Biochemist: The target is the tail assembly chaperone from Faecalibaculum rodentium: MELIINEHPYNFRFGVGFLKDIQGRYKETSGNLTVQIPAGFKYQLAGMLDGDITALADILLTANKTETKRITPTELYGYLDDENTDIDVLVAEVVDFLSRANACKSLTKQVLEGIEKAKEEAKRYEEMKANKN

The starting nanobody, numbered sequentially, is: QVQLVESGGGLVQAGDSLRLSCAASGRTGSIRTMGWFRQAPGKERERVASIWLRIGYPDYADSVKGRFTISRDNAKRTLYLQMNTLKPEDTAVYYCAATDENKKLYWGQGTQVTVSS

The two are predicted to dock like this:
């Protein structure tokens, strides 16, 4: 995947290296309690699809790490903050590449199918609730 | 500025079902995820299930997959955990949790679930 950012071409690769590097955990802190929430490819992809722009940024930065021309976080954040950047189009493009990449396509399919199942379940629940009234 | 209140815990036999509820109040508009955590005596608090609220995508710990189901109503102010085929190993205090758009974590008070053999 290629993006032109500040007139410079950057490449983003969703290969095995990307999949290994996206495995991370968030430490959550509330008062004296710290817990780890597992955060892997599926979690970040779900977050991006939920509208978490920081998940989109993490996916793109991680996919660029294996490329010769490195983008800085500052450059990428500026691009994502730019009002001329269509985030919905960019997310759709990322999903398209993830859906075709050998390393990610099975996991991407599982997430997309899980979201569709959740939408169908919510629709059936609302229909059932309306019929009971 | 988010308050979470759990209910529905209790004492049950192995193989039984329970449904936990979590009522959210306060500034709930910025909440991106909700979930359930549990803590058994002498153990660290562990994630059981979570859900991305806008897309409705759930995620489960391996130990509960196929037995537990996380859901919410469409007002997105109440979170549920349906717990089927309960085992003694599921005995814990269950906590509702929420994260906001700034990754800040909010906790409920917890509800006790005890599964006897």

Structural biologist: Every structure and binding effect here is a computed estimate, presumably reasonable, rather than a measurement.

Biochemist: Briefly, what do the nanobody mutations W52V and Y57V do to binding?

Structural biologist: They impair it severely in the prediction. In CDR2, Trp52 lies against the target's helical Tyr43, Ala46, Gly47 and Asp50, while Tyr57 bridges from the target's Ala46 to Val111, Gly114 and Ile115 on another helix. The candidate has no reliable pose, perhaps because valines cannot cover these surfaces.

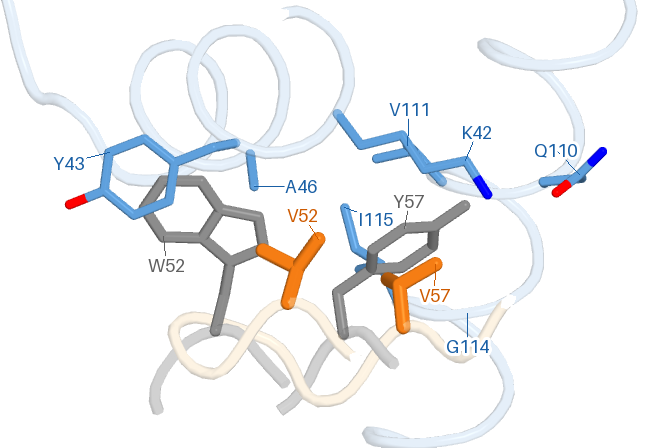
W52V and Y57V near target Tyr43, Ala46 and Ile115, with old side chains gray, new ones orange and target residues blue. Dashes in these pictures mark polar contacts in a single prediction; the discussion ignores those that don't recur across predictions.

Biochemist: Does W52F with K104Y reduce binding?

Structural biologist: No, predicted binding increases. Our Phe52 touches the same target residues as tryptophan, so a smaller ring seems sufficient. In CDR3, Lys104 has no stable partner, and Tyr104 only grazes the target's Ser30. Either mutation could be responsible, and both enter the parent sequence.

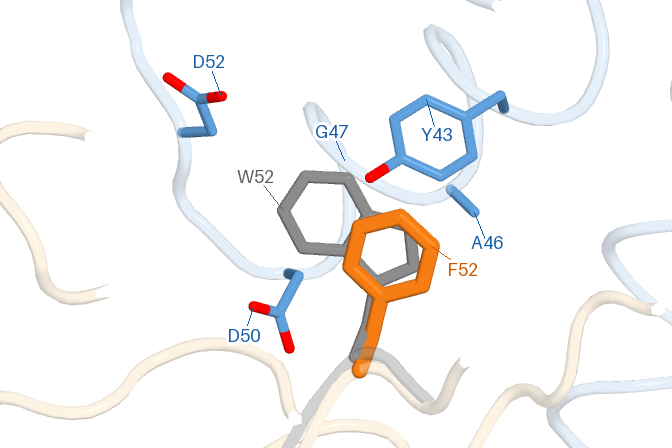
W52F beside target Tyr43, Ala46, Gly47 and Asp50.

Biochemist: What is your verdict on F52P with Y104G: help, hindrance or neither?

Structural biologist: A major predicted hindrance, with no dependable pose. Our Phe52 ring no longer covers the target helix, and the light Tyr104 contact with target Ser30 has no ring to make it. Proline and glycine might also disturb the nanobody's backbone.

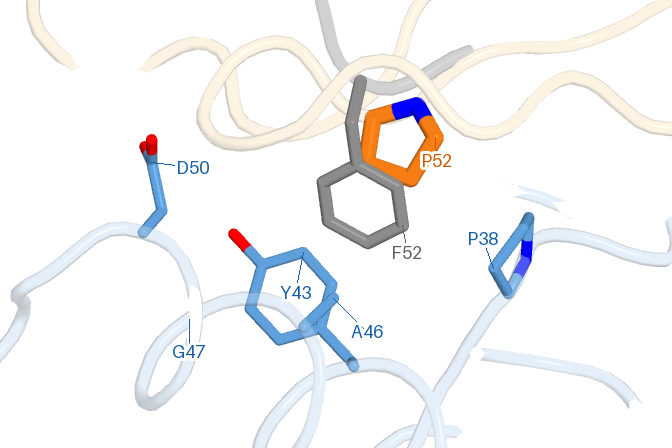
F52P near target Tyr43, Ala46 and Asp50.

Biochemist: R54N and Y104Q: good idea or bad idea for binding?

Structural biologist: Neither, really; modelled binding holds steady. Our CDR2 Arg54 hydrogen-bonds to the backbone of target Leu49 and Asp50. Asparagine gives up Leu49 but keeps the Asp50 bonds, suggesting that arginine's length and charge are dispensable. Our Gln104 finds no lasting partner. The parent sequence stays.

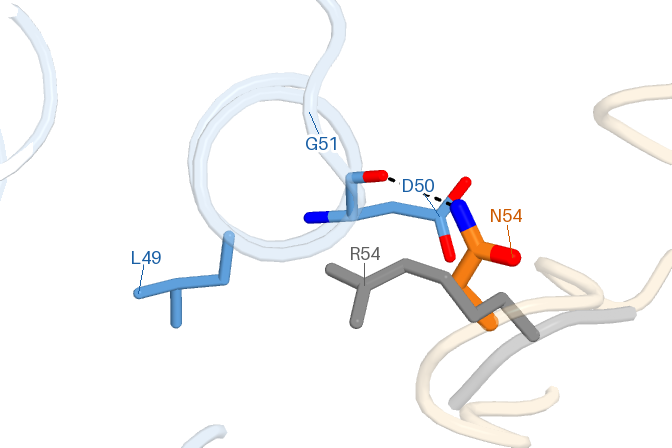
R54N beside target Leu49, Asp50 and Gly51.

Biochemist: In short, K103T plus L105I and binding?

Structural biologist: They improve it in the model. Our CDR3 Lys103 forms a salt bridge with target Asp52 but sits near target Lys27, a like charge. Threonine gives up both and rests against target Ser30, while our Asn102 now hydrogen-bonds to that aspartate. Our residue 105 trades packing on target Thr29 for a backbone hydrogen bond to target Asn32. Relieved repulsion may contribute, though neither mutation is isolated. Both are carried forward.

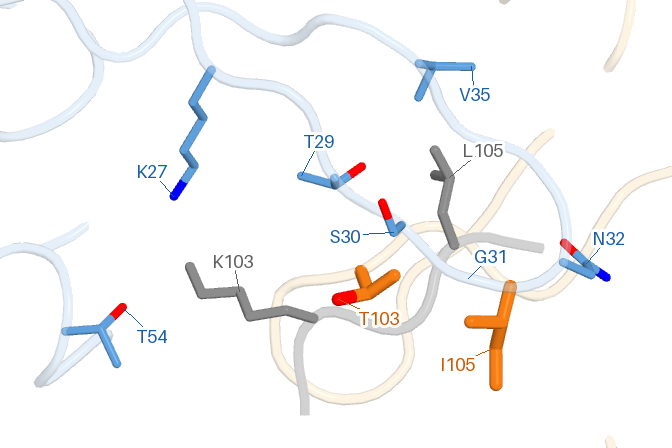
K103T and L105I near target Lys27, Thr29, Ser30 and Asn32.

Biochemist: Do R32E and T103I weaken binding?

Structural biologist: Yes, drastically, according to the prediction, and no credible pose remains. Our CDR1 Arg32 hydrogen-bonds to the target's Gly51 backbone and lies against its Asp52, which could repel a glutamate. Isoleucine also replaces our small, polar Thr103 with a greasier group beside target Ser30.

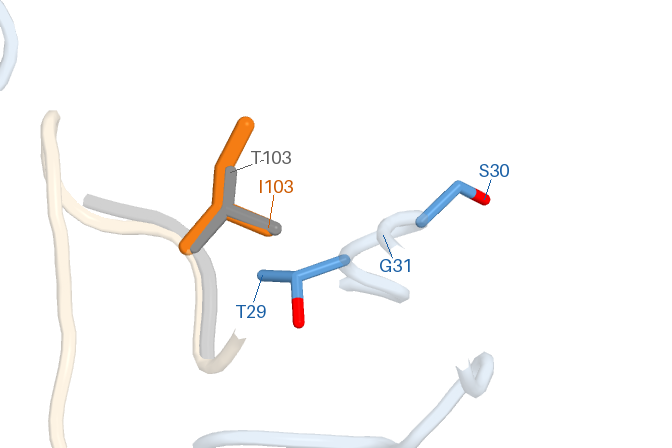
T103I, laid onto the parent sequence's pose, near target Thr29, Ser30 and Gly31.

Biochemist: Would you call F52I with N102S a help, a hindrance or neither?

Structural biologist: A large hindrance, as computed, leaving the pose uncertain. Isoleucine is hydrophobic but may not lie flat on the target helix as our Phe52 does. Serine may also be too short to keep our Asn102 hydrogen bond to target Asp52.

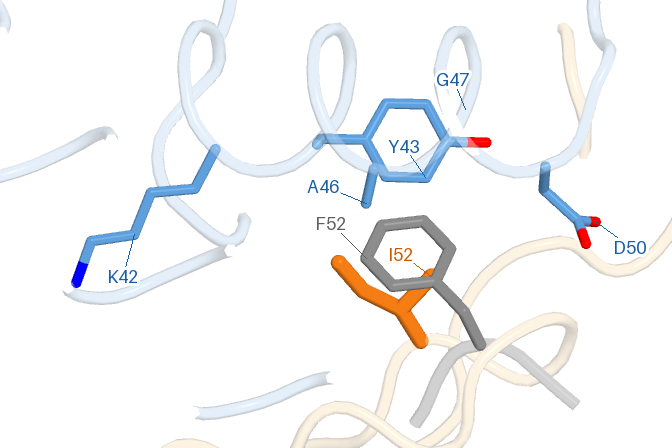
F52I near target Tyr43, Ala46, Gly47 and Asp50.

Biochemist: Are Y57N and I105Y a good idea or a bad one?

Structural biologist: A bad one; expected binding drops steeply, without a trustworthy pose. Small, polar asparagine seems a poor substitute for our Tyr57 against target Ala46, Val111 and Ile115. Tyrosine might also crowd the spot where our Ile105 backbone bonds to target Asn32.

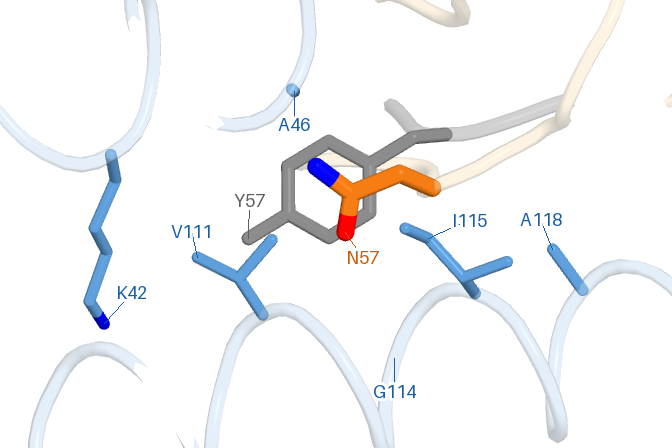
Y57N near target Ala46, Val111, Gly114 and Ile115.

Biochemist: Briefly, how do F52K and N102H affect binding?

Structural biologist: They greatly impair predicted binding. Our Lys52 keeps phenylalanine's neighbours and adds a hydrogen bond to target Tyr43, and our His102 still bonds to target Asp52. However, our Ile105 and Trp107 lose their bonds to target Asn32. Partly burying a charge where a ring belongs may cost more than the new bond returns.

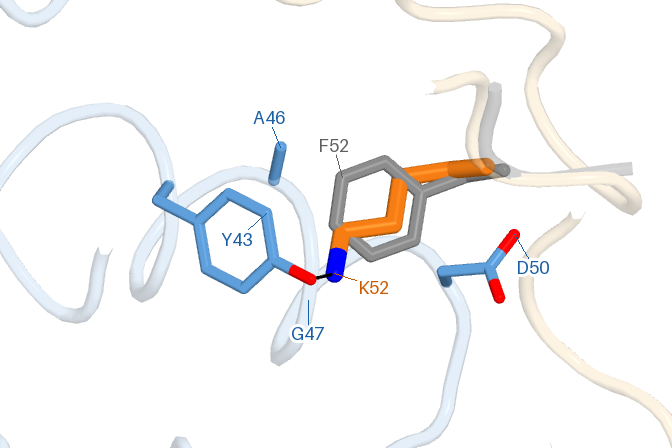
F52K beside target Tyr43, Ala46, Gly47 and Asp50.

Biochemist: Does F52W with Y104K lower binding?

Structural biologist: Yes, sharply in the model. Our Trp52 covers the same target residues as phenylalanine, but Lys104 loses the contact that Tyr104 now makes with target Ile37. Our Asn102 and Ile105 hydrogen bonds disappear too. This reversal supports keeping Phe52 and Tyr104 together, without separating their contributions.

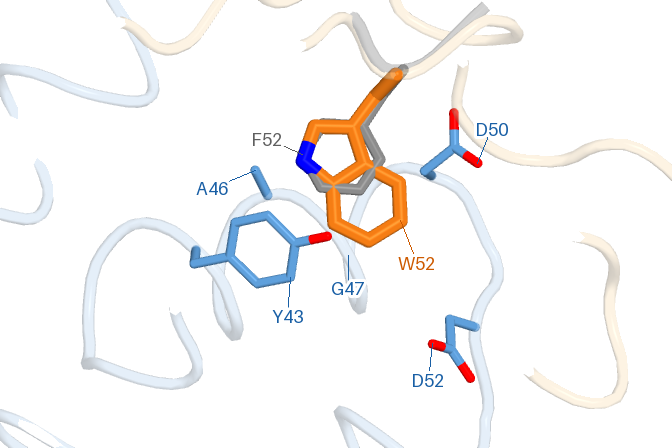
F52W beside target Tyr43, Ala46 and Asp50.

Biochemist: And your verdict on I55T with I105P?

Structural biologist: A substantial predicted hindrance. In CDR2, going from Ile55 to threonine surrenders packing on target Ala46 but adds a hydrogen bond to target Asp50. Our Pro105 loses the backbone bond to target Asn32 and merely brushes target Ser30. Proline has no amide hydrogen and restricts the backbone, so it may unsettle CDR3.

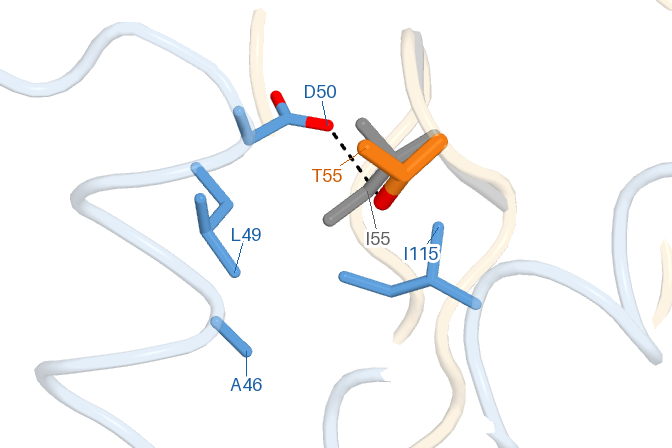
I55T near target Ala46, Asp50 and Ile115.

Biochemist: F52L and R54A: good or bad for binding?

Structural biologist: Bad; computed binding falls a long way, and the nanobody shifts. Our Leu52 retains target Tyr43 and Ala46 but loses Gly47 and Asp50. Our Ala54 loses arginine's hydrogen bonds and only skims the target's other helix. Weakening both holds on target Asp50 plausibly lets CDR2 slide.

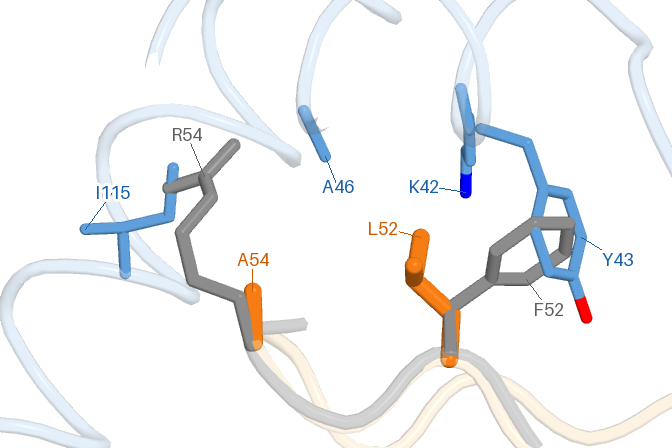
F52L and R54A, with the old binder laid onto the new pose, near target Tyr43, Ala46 and Ile115.

Biochemist: R32K plus I105L and binding?

Structural biologist: They impair it in the prediction, though less severely. Our Lys32 loses arginine's contacts with target Gly51 and Asp52, hardly reaching target Asp50, so positive charge alone may not suffice. Our Leu105 exchanges the bond to target Asn32 for packing on target Thr29 and a backbone bond with target Ser30.

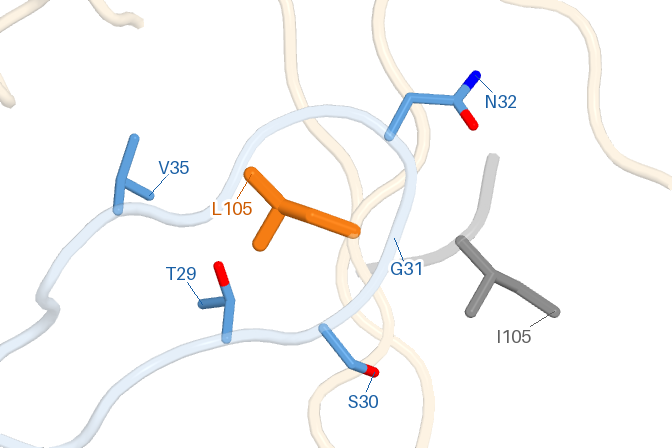
I105L near target Thr29, Ser30 and Asn32.

Biochemist: Do R54N and I55T together reduce binding?

Structural biologist: No, they increase predicted binding, and both join the parent sequence. Our Asn54 drops arginine's bond to target Leu49 but holds Asp50. Our Thr55 loses target Ala46, keeps Ile115 and adds its hydroxyl bond to Asp50. CDR3 also resettles, with our Thr103 bonding to the target's Ser30 backbone. Threonine's success here suggests proline caused the earlier I55T candidate's loss, although Asn54 could be compensating.

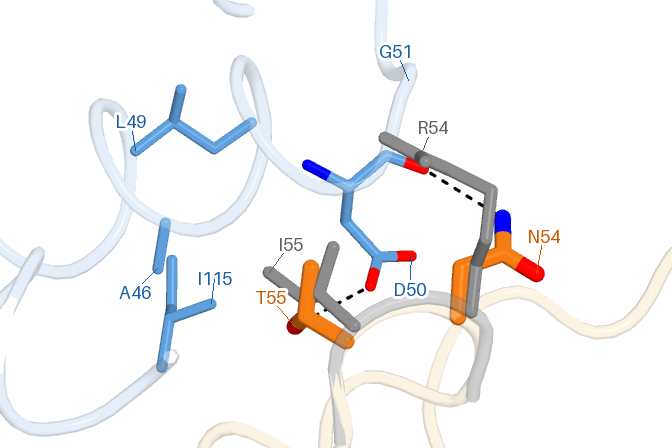
R54N and I55T near target Leu49, Asp50 and Ile115.

Biochemist: How do you judge S50K with Y57E: help, hindrance or neither?

Structural biologist: A severe hindrance in the model, which finds no convincing pose. Our CDR2 Ser50 sits against target Tyr43, where lysine may not fit. Glutamate replaces our Tyr57 ring with a charge facing a largely nonpolar patch.

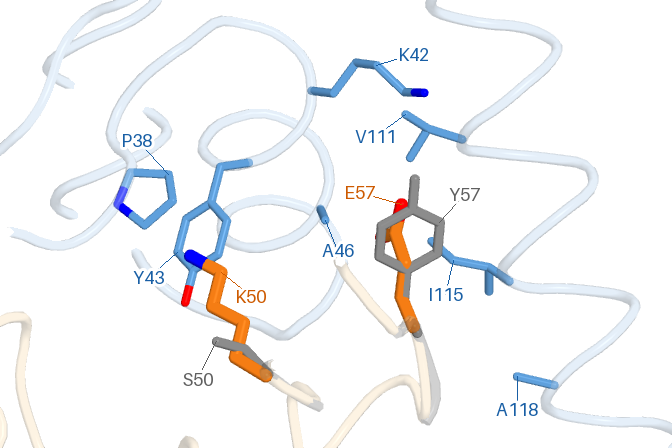
S50K and Y57E, laid onto the parent sequence's pose, near target Tyr43, Val111 and Ile115.

Biochemist: Which design comes out best overall?

Structural biologist: The one carrying W52F, R54N, I55T, K103T, K104Y and L105I, predicted to bind far better than the start, with a confidently modelled interface: QVQLVESGGGLVQAGDSLRLSCAASGRTGSIRTMGWFRQAPGKERERVASIFLNTGYPDYADSVKGRFTISRDNAKRTLYLQMNTLKPEDTAVYYCAATDENTYIYWGQGTQVTVSS

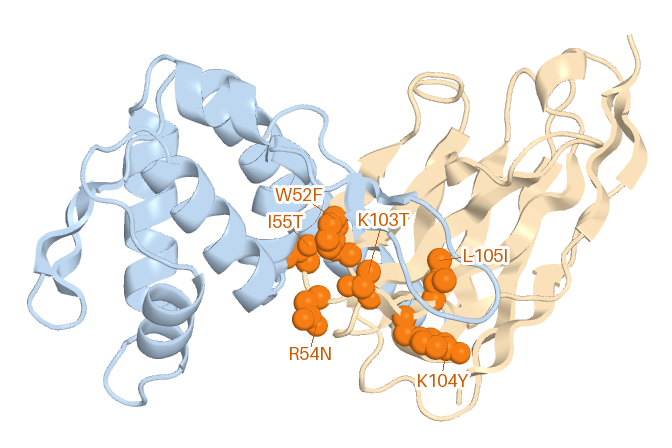
The final complex, with the target pale blue, the binder pale orange and side chains that differ from the start as orange spheres.

Biochemist: So what does this target want from a binder?

Structural biologist: The predictions favor aromatic rings on its helices: our Phe52 over target Tyr43, Ala46 and Gly47, and our Tyr57 against target Val111, Gly114 and Ile115. They favor compact polar residues at our positions 54 and 55, hydrogen-bonding to target Asp50, with our Arg32 beside target Asp52 and our small Ser50 against target Tyr43.

In CDR3, our Thr103, Tyr104 and Ile105 follow the target's Thr29 to Gly31 loop, partly through backbone bonds. Our framework Phe37, Arg45 and Trp107 cover target Leu33 or Val35, and our Asp73 pairs with target Lys129, though none of these four is varied.

The models disfavor nonaromatic residues at our positions 52 and 57, replacing our Arg32, and proline or tyrosine at our position 105. A positive charge at our position 103, near target Lys27, also looks best avoided. Because the mutations come in pairs, each single-position preference remains an inference.